The binder, an antibody Fv, covers the C-terminal loop and flanking helices of a CopG family transcriptional regulator from Caulobacteraceae, along with a nearby tryptophan, several acidic side chains and a small hydrophobic patch.

Target sequence: MNLSMRLPRWAHKQMKAEARAAGRTAADLYGEAVTHFLQEDAPRFRKFLLTGPSSSPSVTLALPKATVARVRELADECDMVISDIIYTAVLVHLGEVQPQALAKAA

Starting Fv: VH: EVQLVESGGGLVQPGGSLRLSCAASGFPKPLLNVHWVRQAPGKGLEWVAYILVVIGRTSYADSVKGRFTISADTSKNTAYLQMNSLRAEDTAVYYCARFLTRYVRIGGKRSLKLTPYWGQGTLVTVSS VL: DIQMTQSPSSLSASVGDRVTITCRASQSISDYFAWYQQKPGKAPKLLIYSATRLESGVPSRFSGSRSGTDFTLTISSLQPEDFATYYCQQFYSVSVTFGQGTKVEIK

All structures and outcomes here come from a structure prediction model, and real binding may differ. Binder residues are marked HC (heavy chain) or LC (light chain) and numbered sequentially along each chain; unmarked residues belong to the target.

At the start, CDR-H1 lies against Trp10 and Glu96, while CDR-H2 covers Phe48, Leu50, Val97 and Ala101. CDR-H3 follows the stretch from Val92 to Pro99 and reaches Glu18, His36 and Asp41. The light chain meets Ala101 through LC Val94. Each design is built on, and compared with, the best so far, called the reference.

## Design 1

LC Phe91Ser removes a CDR-L3 ring that only grazes Gln98. The ranking is about the same, and the starting design remains the reference. Serine grazes Gln98 too, while HC Tyr103 loses its packing against Pro99. The ring seems to add little in this setting.

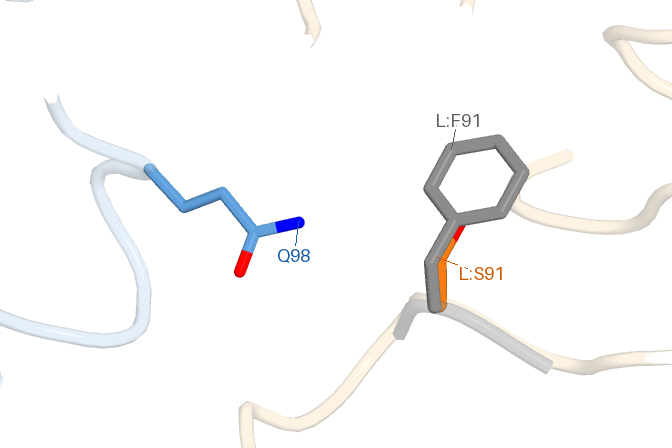
LC Phe91Ser beside Gln98, with the old side chain gray, the new one orange and the target blue. Throughout, dashed lines are the polar contacts of just the one model drawn; a bond that most other predictions lack is treated as absent in the text.

## Design 2

HC Thr101Val + HC Tyr103Arg changes two CDR-H3 residues. The threonine brushes Val92, Gly95, Gln98 and Pro99; the tyrosine rests against His36, Asp41, Val92 and Pro99 and hydrogen-bonds to Asp41.

This design ranks far better and becomes the reference. HC Val101 packs against Gln98 and makes a backbone-to-backbone hydrogen bond with Gly95, and HC Arg103 forms a salt bridge with Asp41. Elsewhere, HC Lys29 gains a hydrogen bond to Gln14 and HC Arg102 stops packing against Gly95. Backbone pairing and a matched charge plausibly outweigh the lost aromatic packing, though neither substitution can be credited alone.

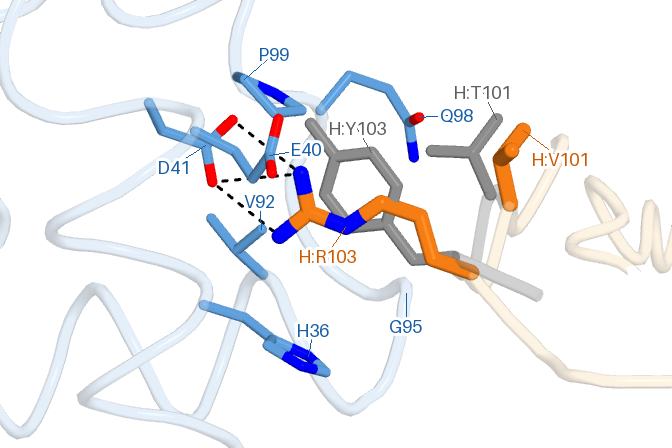
HC Thr101Val + HC Tyr103Arg among His36, Asp41, Gly95 and Gln98.

## Design 3

In HC Arg57Trp + HC Leu100Asn + HC Val101Gly, the outgoing arginine hydrogen-bonds to the Ala103 backbone, the leucine covers Gly95 and Glu96, and the valine holds Gly95 and Gln98. The result ranks far worse, with no reliable placement on the target. Stripping two adjacent hydrophobic side chains may loosen CDR-H3, but the bulky tryptophan could also be responsible.

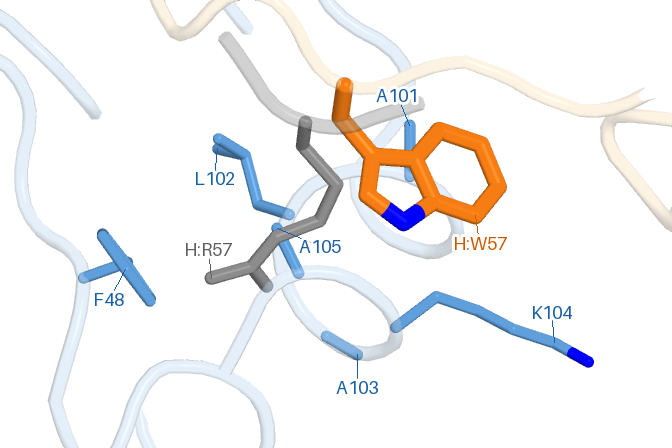
HC Arg57Trp with Phe48 and Ala101 through Ala105.

## Design 4

HC Phe99Tyr + LC Phe91Val replaces rings that lightly touch Gln98 and Gln100, respectively. The pair ranks worse. The tyrosine just reaches Gly95 and the valine Gln98. HC Arg103 loses its salt bridge to Asp41, while HC Arg105 and HC Arg110 gain bridges to Glu32. This suggests a shift of CDR-H3 that the new charge pairs do not repay.

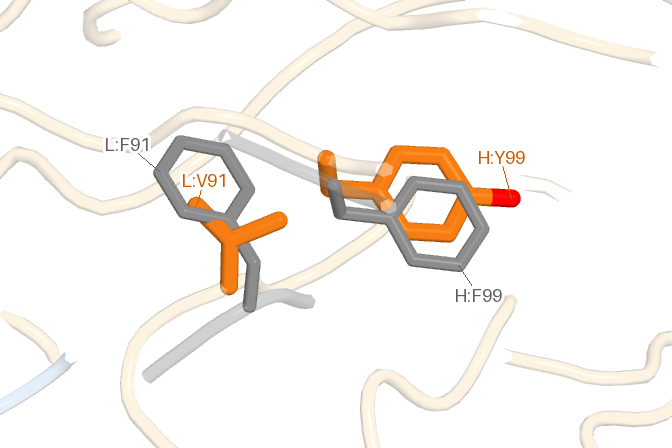
A close view of HC Phe99Tyr + LC Phe91Val.

## Design 5

LC Phe91Leu changes only the ring that skims Gln100. It ranks worse than the reference. Leucine finds no lasting target contact, and HC Arg102 regains its packing against Gly95. The contacts do not explain the decline, especially as serine is tolerated here in the starting design.

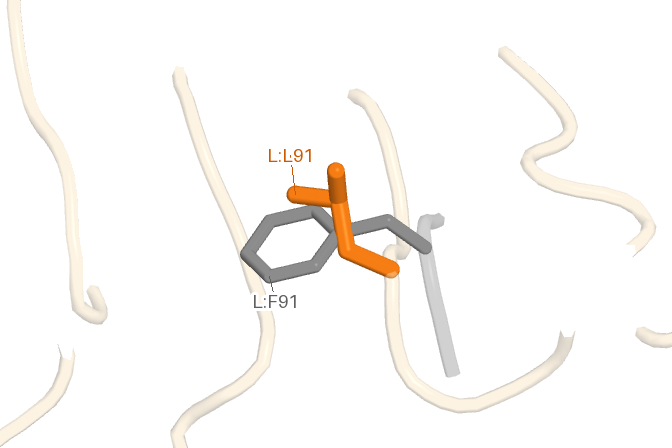
A close view of LC Phe91Leu.

## Design 6

HC Leu52Asp + LC Ser93Thr replaces a CDR-H2 leucine resting on Ala101 and a CDR-L3 serine at the edge of Gln100. The ranking is far worse, and the model cannot settle on a bound arrangement. The likelier cause is the aspartate, which would bring a charge into mostly nonpolar surroundings, although it is not tested alone.

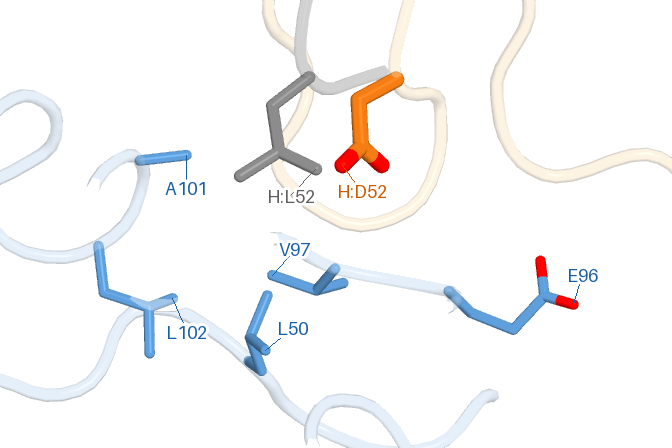
HC Leu52Asp near Leu50, Glu96, Val97 and Ala101.

## Design 7

HC Arg102Lys + HC Arg103Tyr alters neighbouring CDR-H3 arginines. The first pairs with Glu18, hydrogen-bonds to the His93 backbone and lies against Leu94; the second pairs with Asp41.

Together the substitutions rank worse. Lysine keeps Glu18 and Leu94 but drops the backbone bond. Tyrosine rests on His36 without engaging Asp41, and HC Arg110 gains a hydrogen bond to His36. Either loss could matter, as arginine combines a charge that tyrosine lacks with a wider spread of hydrogen-bond donors than lysine offers.

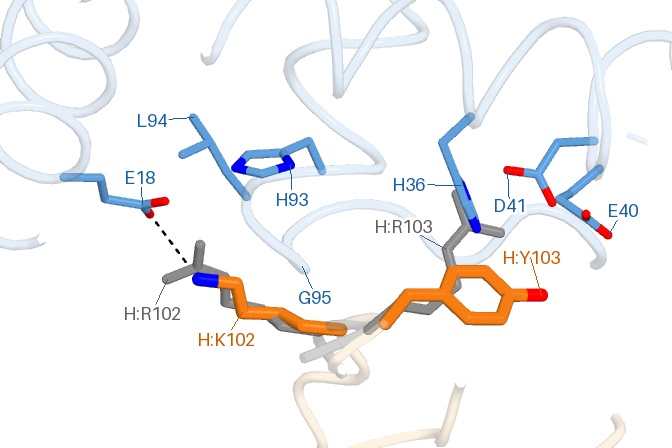
HC Arg102Lys + HC Arg103Tyr with Glu18, His36, Asp41, His93 and Leu94.

## Design 8

HC Leu32Arg exchanges the CDR-H1 leucine nestled against Trp10, Leu91 and Glu96. This single substitution ranks far worse and leaves the docking uncertain. Despite the nearby acid, the site probably needs a compact hydrophobic side chain and cannot house a long, charged one.

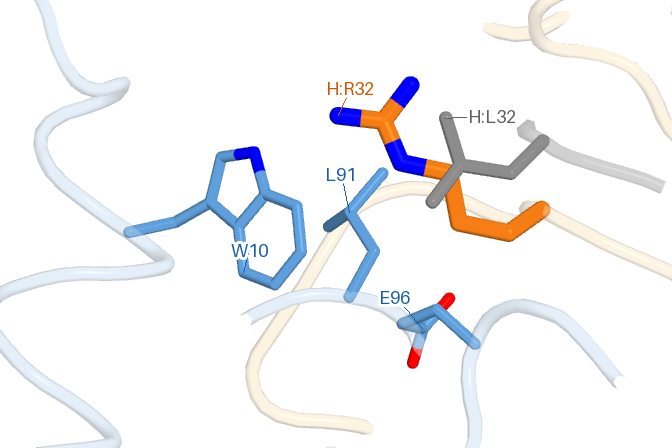
HC Leu32Arg beside Trp10, Leu91 and Glu96.

## Design 9

HC Arg98Tyr replaces an arginine at the base of CDR-H3 that forms a salt bridge with Glu96. The design ranks about level, so the reference stands. Tyrosine hydrogen-bonds to the same glutamate, suggesting that a neutral donor can stand in for the charge.

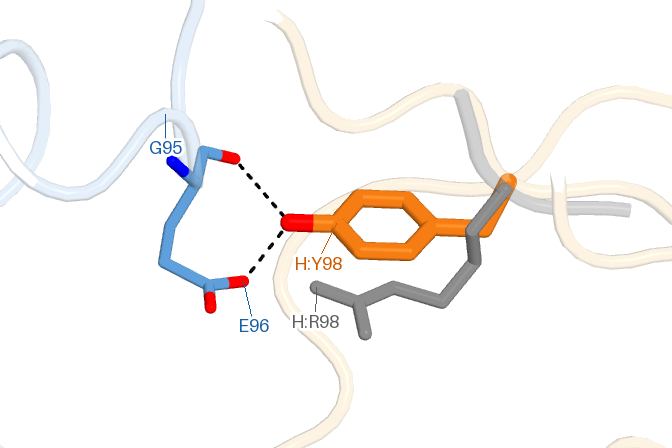
HC Arg98Tyr beside Gly95 and Glu96.

## Design 10

HC Leu52Ile + HC Arg103Ile changes the leucine on Ala101 and the arginine paired with Asp41. It ranks far worse, and no dependable complex emerges. Isoleucine cannot form the salt bridge, and its branching near the backbone may fit poorly at either site; the two effects cannot be separated.

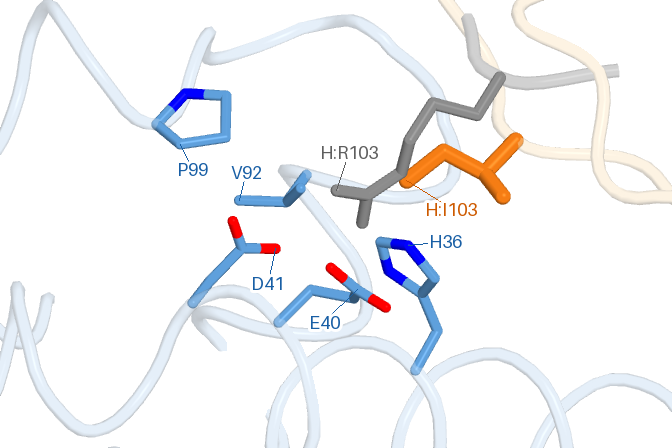
HC Arg103Ile among His36, Glu40, Asp41, Val92 and Pro99.

## Design 11

HC Asn33Met + HC Leu52Ala + HC Arg102His involves all three heavy-chain loops. The asparagine hydrogen-bonds to the Glu96 backbone, the leucine meets Ala101, and the arginine holds Glu18, His93 and Leu94. The combination ranks far worse. Its placement is too uncertain to read contacts from, perhaps because several anchors are disturbed at once.

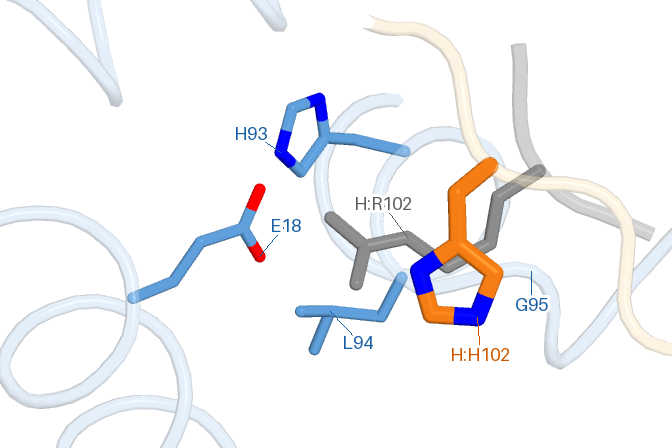
HC Arg102His with Glu18, His93, Leu94 and Gly95.

## Design 12

HC Lys29Ser shortens a CDR-H1 residue that lies on Trp10, hydrogen-bonds to Gln14 and forms a salt bridge with Glu96. It ranks better and is carried forward as the reference. Serine keeps the Trp10 contact and hydrogen-bonds to Glu96, while HC Pro28 now packs against Gln14. The smaller side chain may let the loop sit closer, with HC Arg98 still supplying a countercharge for Glu96.

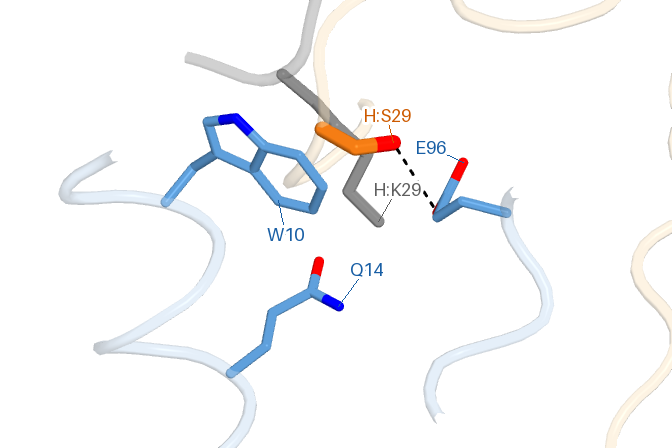
HC Lys29Ser beside Trp10, Gln14 and Glu96.

## Design 13

HC Ile55Ala + HC Ser111Lys replaces an isoleucine that brushes Phe48, Leu50 and Ala101 and a serine without a stable target contact. The ranking hardly moves, and neither substitution is kept. Alanine packs against Phe48, lysine finds no regular partner, and HC Leu100 gains packing against Glu96. Both substituted positions appear peripheral.

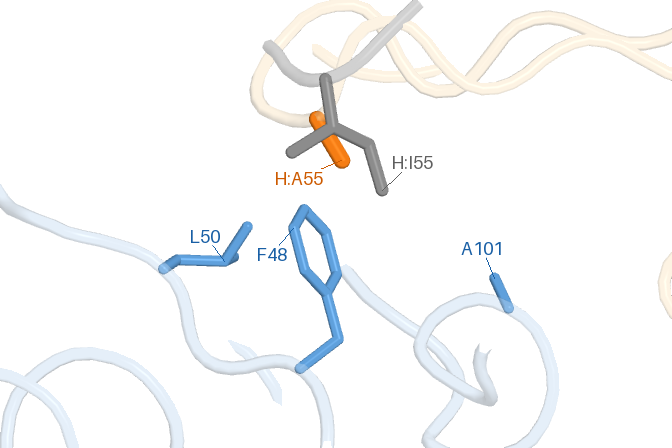
HC Ile55Ala near Phe48, Leu50 and Ala101.

## Design 14

In HC Val101Ile + HC Arg110Tyr + LC Val96Tyr, the original HC valine holds Gly95 and Gln98, the arginine pairs with Glu40, and the LC valine has no consistent target contact.

The design ranks on a par with the reference and is not adopted. Isoleucine retains the valine's contacts and adds a backbone hydrogen bond to Gln98. HC Tyr110 rests on His36, LC Tyr96 skims Gln98 and Gln100, and HC Leu100 gains packing against Glu96. These additions may simply balance the lost salt bridge.

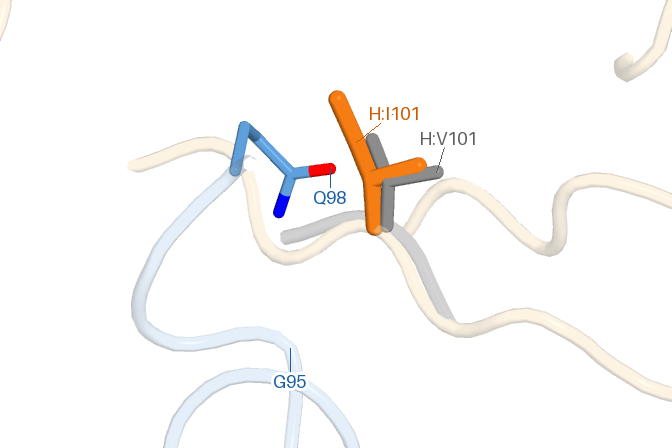
HC Val101Ile beside Gly95 and Gln98.

## Design 15

HC Arg98Pro + HC Phe99Tyr + HC Arg102Leu replaces the arginine paired with Glu96, the ring grazing Gln98, and the arginine holding Glu18, His93 and Leu94. This set ranks far worse and yields no trustworthy binding geometry. Removing two salt bridges is a plausible cause, and proline may also distort the base of CDR-H3.

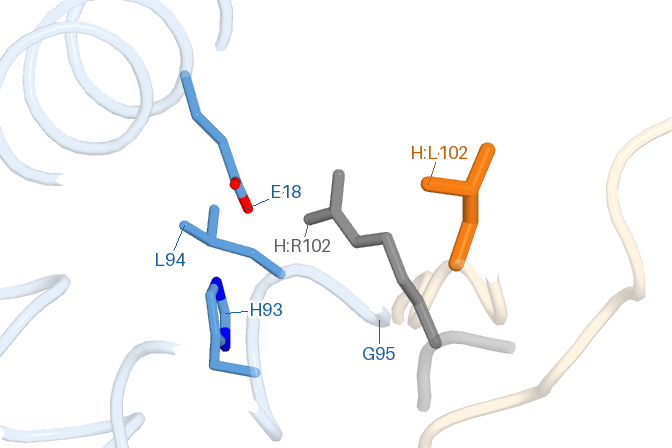
HC Arg102Leu, laid onto the reference's pose, with Glu18, His93, Leu94 and Gly95.

## Design 16

HC Ser29Asn + HC Leu100Lys changes the serine that meets Trp10 and Glu96 and the leucine lying on Gly95. With the ranking essentially unchanged, the reference stays. Asparagine reproduces the serine's contacts, and lysine keeps Gly95 while adding a salt bridge to Glu96. However, HC Val101 loses its backbone bond with Gly95, which may cancel any gain.

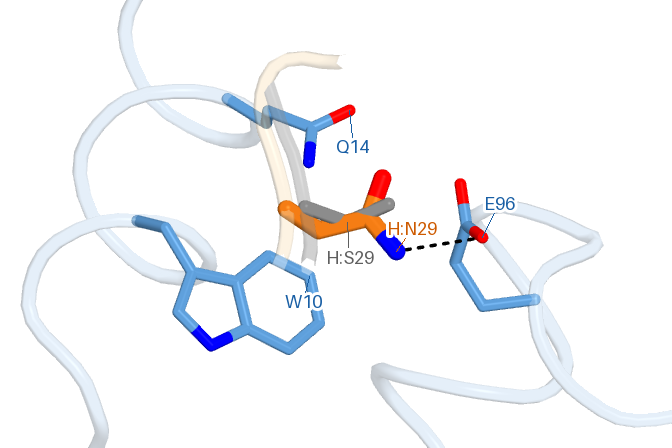
HC Ser29Asn beside Trp10, Gln14 and Glu96.

## Design 17

HC Arg57Leu + HC Arg110Tyr + LC Val96Tyr replaces an arginine hydrogen-bonded to the backbone of Ala101, Leu102 and Ala103, the arginine paired with Glu40, and a valine with no lasting target contact.

The design ranks better and becomes the reference. HC Leu57 packs against Ala101, Lys104 and Ala105, HC Tyr110 lies on His36, and LC Tyr96 brushes Gln98. Packing also appears between HC Leu100 and Glu96, and between LC Val94 and Lys104. Design 14 carries both tyrosines without a gain, which points toward the leucine, though its extra HC Val101Ile clouds the comparison. Leucine plausibly suits a helix face made of alanine methyl groups and a lysine's hydrocarbon stem.

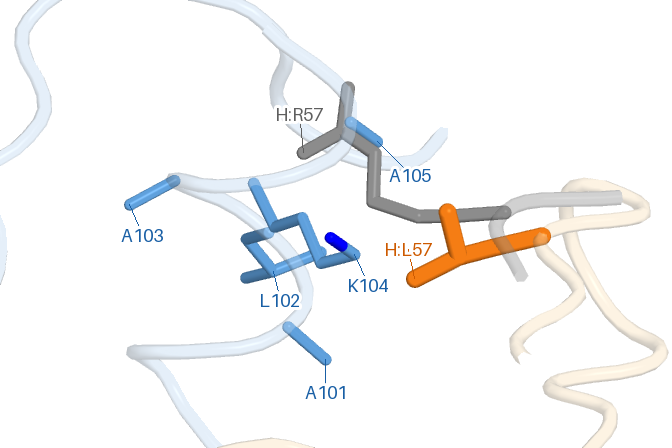
HC Arg57Leu alongside Ala101 through Ala105.

## What the target asks of a binder

Design 17 is the best overall, ranking far better than the start with a confidently predicted interface. It carries HC Lys29Ser + HC Arg57Leu + HC Thr101Val + HC Tyr103Arg + HC Arg110Tyr + LC Val96Tyr.

Final Fv: VH: EVQLVESGGGLVQPGGSLRLSCAASGFPSPLLNVHWVRQAPGKGLEWVAYILVVIGLTSYADSVKGRFTISADTSKNTAYLQMNSLRAEDTAVYYCARFLVRRVRIGGKYSLKLTPYWGQGTLVTVSS VL: DIQMTQSPSSLSASVGDRVTITCRASQSISDYFAWYQQKPGKAPKLLIYSATRLESGVPSRFSGSRSGTDFTLTISSLQPEDFATYYCQQFYSVSYTFGQGTKVEIK

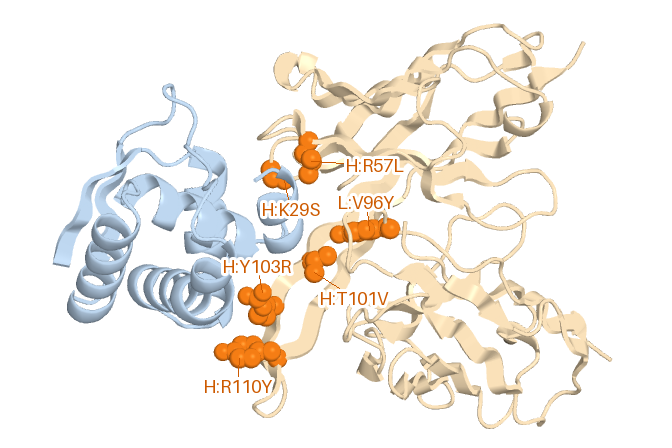
The final complex, with the target pale blue, the binder pale orange and side chains that differ from the start as orange spheres.

The predictions favor a heavy chain that grips the loop around Gly95 and Glu96. HC Asn33 and HC Val101 hydrogen-bond to its backbone, HC Leu100 covers it, and HC Ser29 and HC Arg98 engage the glutamate. Not every partner of Glu96 needs a charge: a small polar residue is preferred to lysine at HC 29, and tyrosine serves about as well as arginine at HC 98.

Around that loop, the model favors arginines at HC 102 and HC 103, facing Glu18 and Asp41, and leucines at HC 32, HC 52 and HC 57, facing Trp10, Val97 and the C-terminal helix. Except for HC 32, these preferences rest on combined substitutions. HC 55, HC 110, HC 111 and LC 96 appear more permissive.

The predictions argue against putting a charge at the hydrophobic sites of HC 32 and probably HC 52, stripping the side chains at HC 100 and HC 101 together, swapping LC Phe91 for an aliphatic residue, or giving up the arginines that reach Glu18 and Asp41.